Designing a nanobody against a Thermogladius MoaD/ThiS family protein

The starting design is a nanobody (VHH) that, as modelled, has no dependable way of sitting on its target, a MoaD/ThiS family protein from Thermogladius. All structures and outcomes here come from computation rather than experiment.

Target sequence: MLEVYIKAYGVLGDYVREGRYTFREGVTVRELVETLVPLEVRRRFSIVVFVNDEPAPESRVVYNGDRVVLLPPSSGG

Starting design: QVQLQESGGGLVQPGGSLRLSCAASGRISSRHLDSWFRQAPGKEREFVATADFASGEAFYADSVQGRFTVSRDNAKNTVYLQMNSLKPEDTAVYYCAIIDYYGGVIVEPYWGQGTQVTVSS

In silico complex, binder last:
């Protein structure tokens, strides 16, 4: 299991509380977002993810101790 | 194909203000983030602020919230970072970046070359 610190900005803060979360080893950014953010929110917003202050693609693997930021720019879908 | 040029850096006393500019050229999708990052000597680059072009909504790192403001002049295709109440810990090279989020696939951001900000008495 790994522990990551997650902060969600804007409207995403209503769905994802800031704090530490536990995931299985090998979790990707995509899987992390799908676990934390409801589908209806993901349909309305693009979600940009930073890992350790770097923009991260969906396929990026998250590691123990990583800091993850979720931003909800406007979705055009 | 997108080129970014920062300007406006310099030496300023604690408590002072500075406005950075990031002039962009080339085609940029309407679904992008106008972003600022900074790197202090001996440290990793860190997120400072970003603004969503589509909505105008901005997001800030906790360390700069309430002191820094991102804005854009669409006619000049230029992004600004207004920095108020500057502190010595704000000393860094500041980089602008354009993060395209069209289609949900993130590619490498477009980066500027950086502008030095030094906060010192």
């Amino acid at each position: 299991m790994l522990e990551v610190y997650i902060k969600a900005y804007g409207v995403l803060g209503d769905y994802v509380r800031e704090g530490r979360y536990t995931f299985r080893e090998g979790v990707t950014v995509r899987e992390l977002v799908e676990t934390l953010v409801p589908l209806e929110v993901r349909r309305r917003f693009s979600i940009v993810v930073f890992v350790n202050d770097e923009p991260a693609p969906e396929s990026r693997v998250v590691y123990n101790g990583d800091r993850v930021v979720l931003l909800p720019p406007s979705s055009g879908g | 194909q997108v080129q970014l040029q920062e300007s406006g850096g310099g030496l300023v006393q604690p408590g002072g203000s500075l406005r950075l500019s990031c002039a962009a050229s080339g085609r940029i999708s309407s679904r992008h983030l106008d972003s600022w990052f900074r790197q202090a000597p001996g440290k990793e680059r860190e997120f400072v602020a970003t603004a969503d072009f589509a909505s105008g909504e901005a997001f800030y790192a906790d360390s700069v919230q309430g002191r820094f403001t991102v804005s854009r002049d669409n006619a000049k295709n230029t992004v600004y970072l207004q920095m108020n109440s500057l502190k010595p810990e704000d000393t860094a090279v500041y980089y602008c970046a354009i993060i395209d989020y069209y289609g949900g696939v993130i590619v490498e951001p477009y980066w500027g070359q950086g502008t030095q900000v030094t906060v010192s008495s």

Residues are numbered sequentially along each chain, without an antibody numbering scheme. Each variant is built on and compared with the baseline, the best design so far.

The first variant makes two substitutions in the binder's CDR3, D100N and V105L. With the starting pose unsettled, neither old residue has contacts to describe. The predicted binding outcome is a gain, and both substitutions enter the baseline. N100 makes no lasting contact, while L105 rests against target R30, V33, I47 and E58. Leucine's extra reach may let it cover the nonpolar parts of these residues, though removing the charge at 100 could also matter.

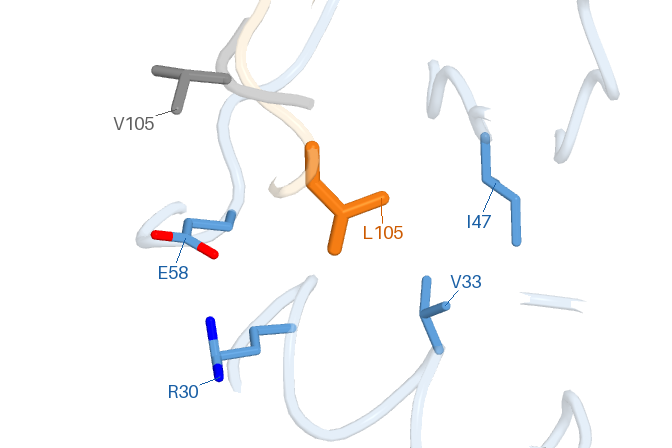
V105L near target R30, V33, I47 and E58, with the old binder laid onto the new pose, the old side chain gray, the new one orange and target residues blue. In every panel, a dashed line is a polar contact in that particular model; the description keeps to bonds found in a majority of the models.

Next come I99S and Y101T, also in CDR3. Binder I99 lies against target F50 and P55, and binder Y101 against target S46, V48 and P73. Carrying both, the binder is predicted to bind far worse than the baseline. It no longer settles into a reliable pose. Small polar side chains probably cannot cover this largely hydrophobic surface, but either substitution could be responsible.

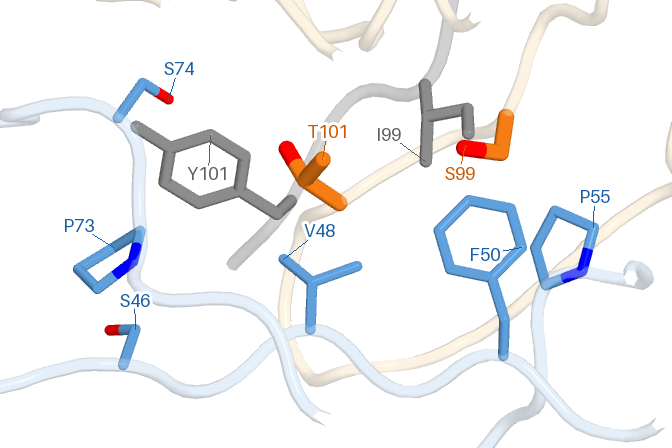
Y101T and I99S with target S46, V48, F50, P55, P73 and S74.

I106G removes a CDR3 side chain that has no persistent contact with the target. We'd expect binding to be much stronger than the baseline's, and G106 is carried forward. The glycine makes no steady contact either, but its neighbours gain some. The backbone of binder G103 hydrogen-bonds to target S46, binder G104 forms a backbone-to-backbone hydrogen bond with target I47, and binder V107 reaches target A56. Glycine allows backbone angles that isoleucine resists, which plausibly lets the loop lie along the target.

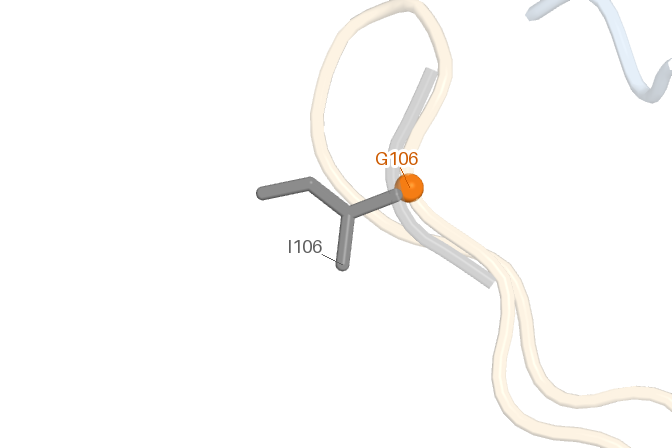
I106G, with no target residue close enough to draw.

E57L in CDR2 is paired with L105A in CDR3. Binder E57 only grazes target P72, whereas binder L105 covers target R30, V33, I47 and E58. This variant is predicted to be a much weaker binder, and its pose becomes uncertain. Losing the leucine's packing is the likelier cause, although E57L is not tested separately.

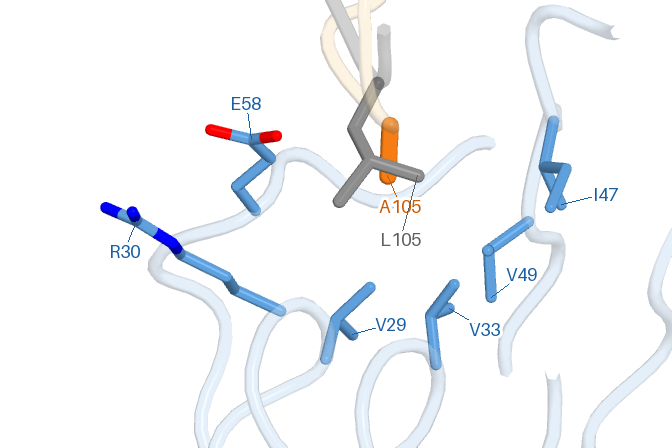
L105A with target V29, R30, V33, I47, V49 and E58.

D52E and S55V both change CDR2, where D52 sits against target P73 and S55 has no regular partner. The predicted outcome against the baseline is a large loss. E52 keeps P73, touches target S74 and hydrogen-bonds to its backbone, and V55 also meets S74. Elsewhere, binder T50 loses target L71, and binder F47 loses target Y9 and its backbone hydrogen bond to target D53, packing against D53 instead. The local additions may come at the cost of how the rest of the binder sits.

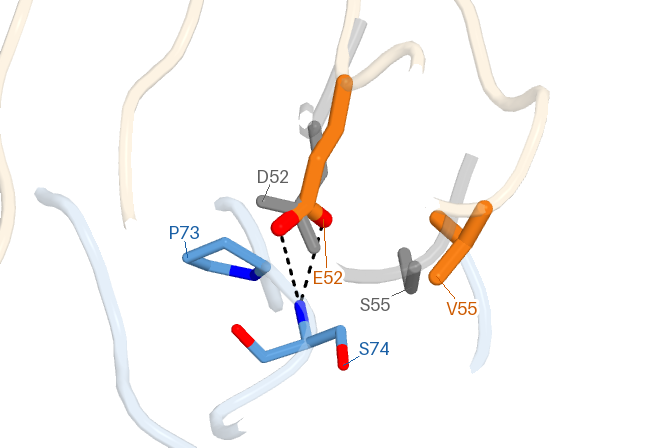
D52E and S55V beside target P73 and S74.

D52F alone replaces the same aspartate, next to target P73, with an aromatic ring. The binder is predicted to bind worse than the baseline. F52 spreads over target L71, P72 and P73, but binder L33 loses P73, binder F37 loses target D53, and binder F47 shifts from target Y9 to D53. Binder E46 also comes near the like-charged D53. The ring may be displacing its neighbours as it makes room for itself.

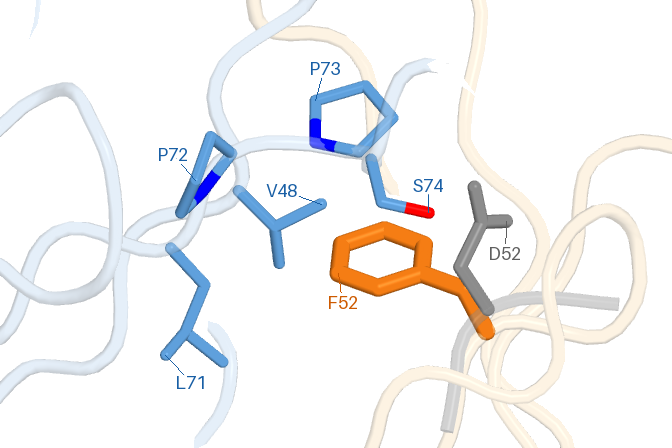
D52F with target V48, L71, P72, P73 and S74.

F59Y adds a hydroxyl to a CDR2 ring that lies against target Y9, G10, L71 and P72. We'd expect binding on par with the baseline's, so the baseline keeps F59. Y59 retains all those partners except G10, and a few contacts shift elsewhere. The ring seems to do the work, with the hydroxyl merely tolerated.

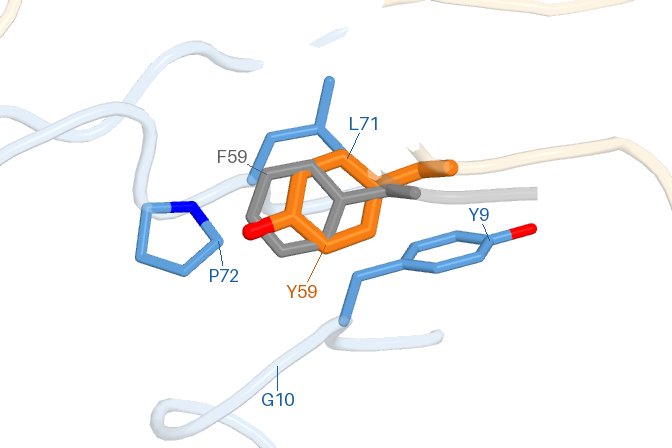
F59Y with target Y9, G10, L71 and P72.

D52E returns with V107L in CDR3. Binder D52 touches target P73, and binder V107 touches target V48, P55 and A56. The variant is predicted to be a weaker binder than the baseline. E52 again adds packing and a hydrogen bond at target S74, but L107 loses target V48, and binder F47 and T50 lose target Y9 and L71 respectively. Neither substitution is isolated, though every variant that enlarges position 52 fares worse, which suggests limited room there.

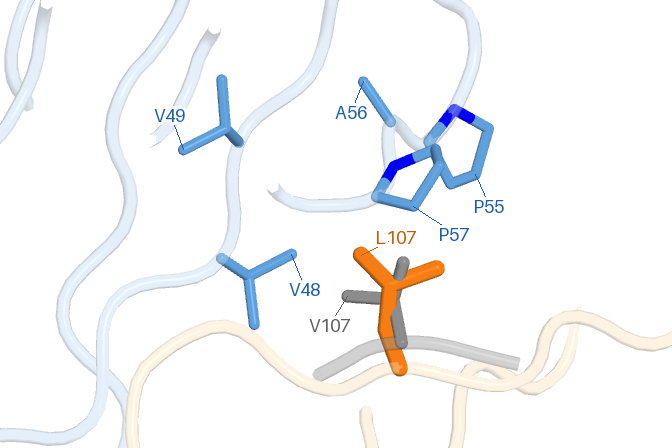
V107L with target V48, V49, P55, A56 and P57.

F59L replaces the binder ring that covers target Y9, G10, L71 and P72. The predicted outcome is a large loss. L59 reaches only Y9 and L71, while binder F37 and T50 lose their packing on target D53 and L71, and binder F47 loses its hydrogen bond to D53. Since tyrosine is tolerated and leucine is not, this spot appears to need a broad, flat ring beyond simple hydrophobicity.

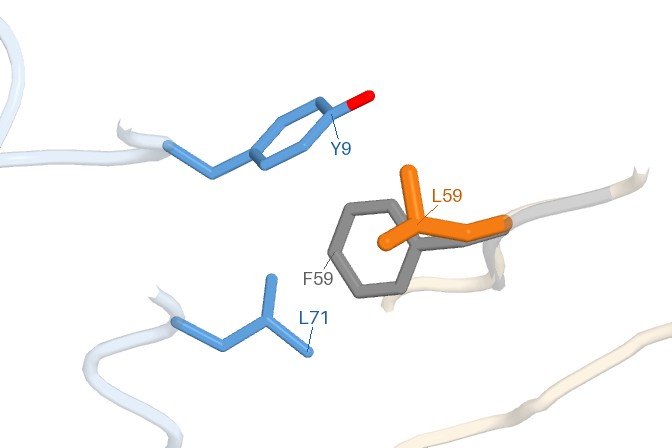
F59L near target Y9 and L71, with the old binder laid onto the new pose.

Another variant combines F59L with Y101H. Binder F59 has the partners just described, and binder Y101 spans target S46, V48 and P73. Carrying both, the binder is predicted to bind far worse than the baseline, and it has no trustworthy pose. F59L alone leaves a pose intact, so the smaller, more polar histidine may add damage of its own.

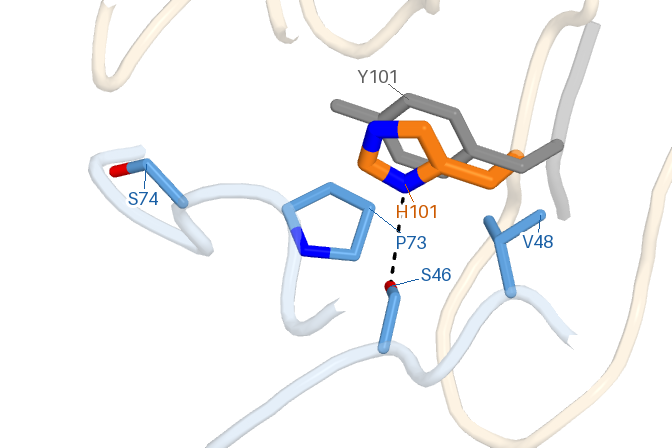
Y101H with target S46, V48, P73 and S74.

L33N changes a CDR1 leucine that rests on target V48 and P73. We'd expect binding to be much weaker than the baseline's. N33 only brushes V48, and binder F47 loses its backbone hydrogen bond to target D53. Asparagine is similar to leucine in size, so its polarity is the likely problem: an amide gives up water here and finds no hydrogen-bonding partner on valine or proline side chains.

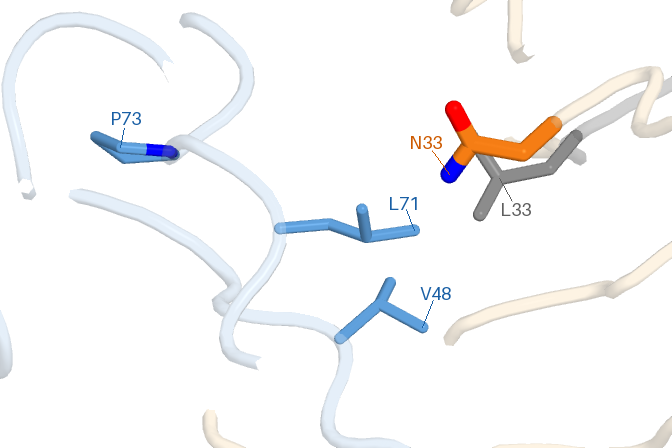
L33N with target V48, L71 and P73.

I28T alters a CDR1 residue with no consistent target contact. The variant is predicted to be a stronger binder, and it becomes the baseline. T28 also stays clear of the target. Binder F37 moves from target D53 to P55, binder F47 trades target Y9 and its hydrogen bond to D53 for packing on D53, and binder E46 approaches D53. Similar shifts occur in poorer variants, so the contacts do not explain this gain.

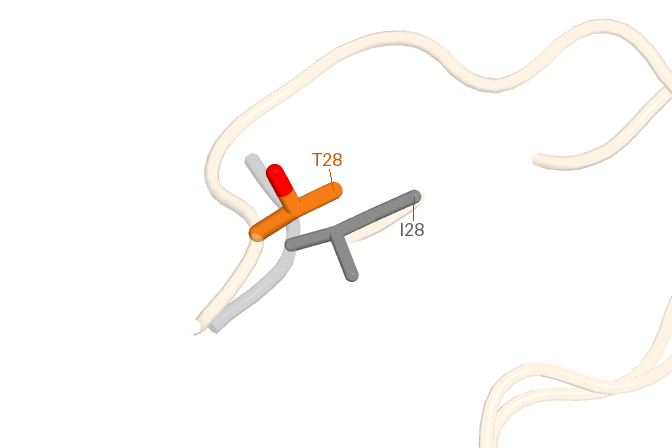
I28T, with no target residue near enough to show.

A54S in CDR2 comes with Y101P in CDR3. Binder A54 lightly touches target S74, and binder Y101 lies across target S46, V48 and P73. The predicted outcome against the baseline is a large loss, with no settled pose. Proline removes the aromatic ring and constrains the backbone, making it the likelier culprit. Every replacement of Y101 loses the pose, though each comes with a second substitution.

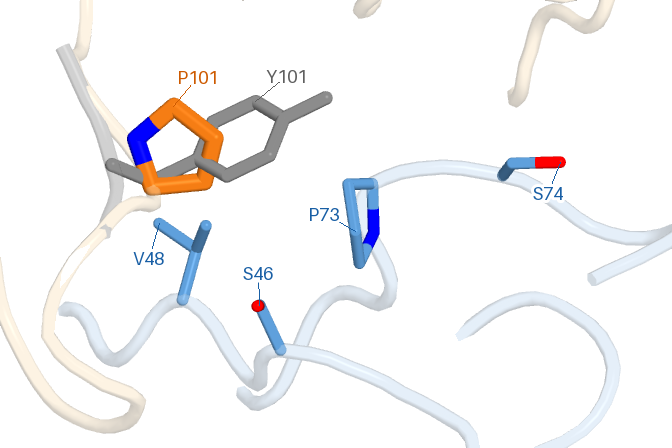
Y101P with target S46, V48, P73 and S74.

F59M is paired with P109A in CDR3. In this baseline, binder F59 touches target Y9, L71 and P72, and binder P109 touches target P55. The binder is predicted to bind far worse with this pair. M59 retains only Y9, and A109 loses hold of P55. This fits a need for a ring at 59, but the lost proline may contribute too.

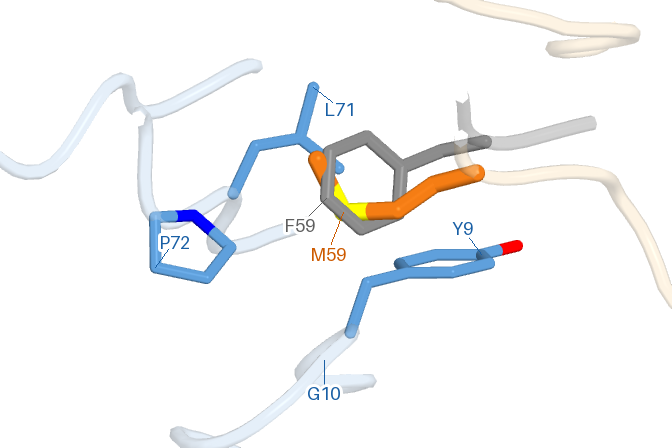
F59M with target Y9, G10, L71 and P72.

R31L in CDR1 accompanies G104F in CDR3. Binder R31 hydrogen-bonds to target S46, and binder G104 pairs its backbone with that of target I47. We'd expect binding to be weaker than the baseline's. L31 makes no lasting contact, while F104 keeps the backbone bond and adds packing on target R30, V33, E34 and R42. That packing apparently fails to offset the lost arginine bond, or the ring strains the loop. The pair cannot separate these explanations.

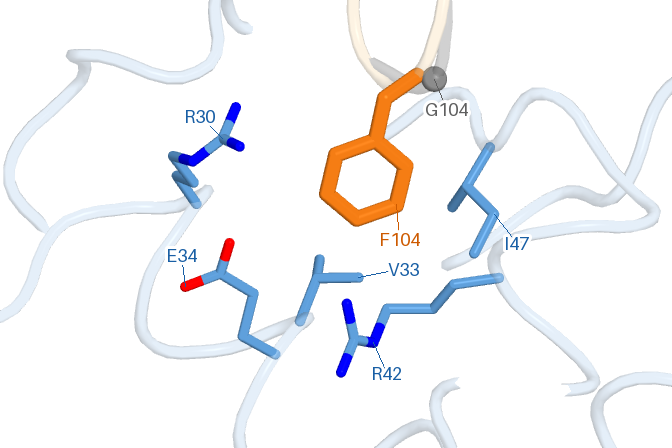
G104F with target R30, V33, E34, R42 and I47.

A54Q lengthens the CDR2 residue that just skims target S74. The variant is predicted to be about as effective a binder as the baseline, and it is not carried forward. Q54 hydrogen-bonds to S74, while binder D62 comes near the like-charged target E18. A hydrogen bond at the edge of an interface may earn little because it replaces one to water.

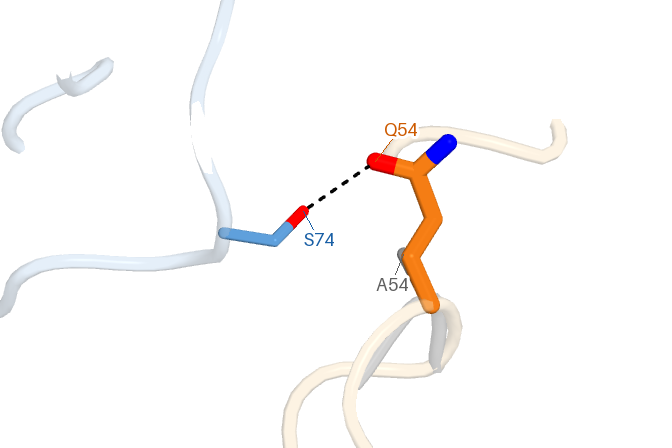
A54Q beside target S74.

The best design overall carries I28T, D100N, V105L and I106G. It has a confidently modelled interface and is predicted to bind far better than the starting design.

Final design: QVQLQESGGGLVQPGGSLRLSCAASGRTSSRHLDSWFRQAPGKEREFVATADFASGEAFYADSVQGRFTVSRDNAKNTVYLQMNSLKPEDTAVYYCAIINYYGGLGVEPYWGQGTQVTVSS

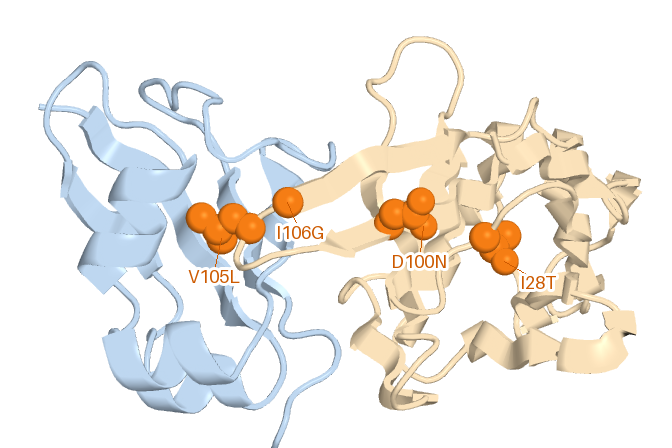
The whole final complex, with the target pale blue, the binder pale orange and side chains that differ from the start as orange spheres.

The predictions favor a binder that covers this target's nonpolar patches with well-fitted side chains. Binder 59 should be aromatic, either phenylalanine or tyrosine, to span target Y9, L71 and P72, and binder 33 should be hydrophobic, like leucine, against target V48. Paired substitutions also support keeping binder Y101 over target S46, V48 and P73, binder I99 over target F50 and P55, and binder L105 against target R30, V33, I47 and E58. Glycine is favored at binder 106, apparently so that the CDR3 backbone can hydrogen-bond to target S46 and I47, and threonine at binder 28 for reasons that remain unclear.

Binder framework residues F37, F47 and W111 add packing around target F50 and P55, and binder D62 forms a salt bridge with target K7, though none of these is varied. The predictions argue against shrinking the main packing residues or replacing them with small polar ones, against enlarging binder D52, and against relying on extra contacts with target S74, which accompany no predicted improvement in any variant here.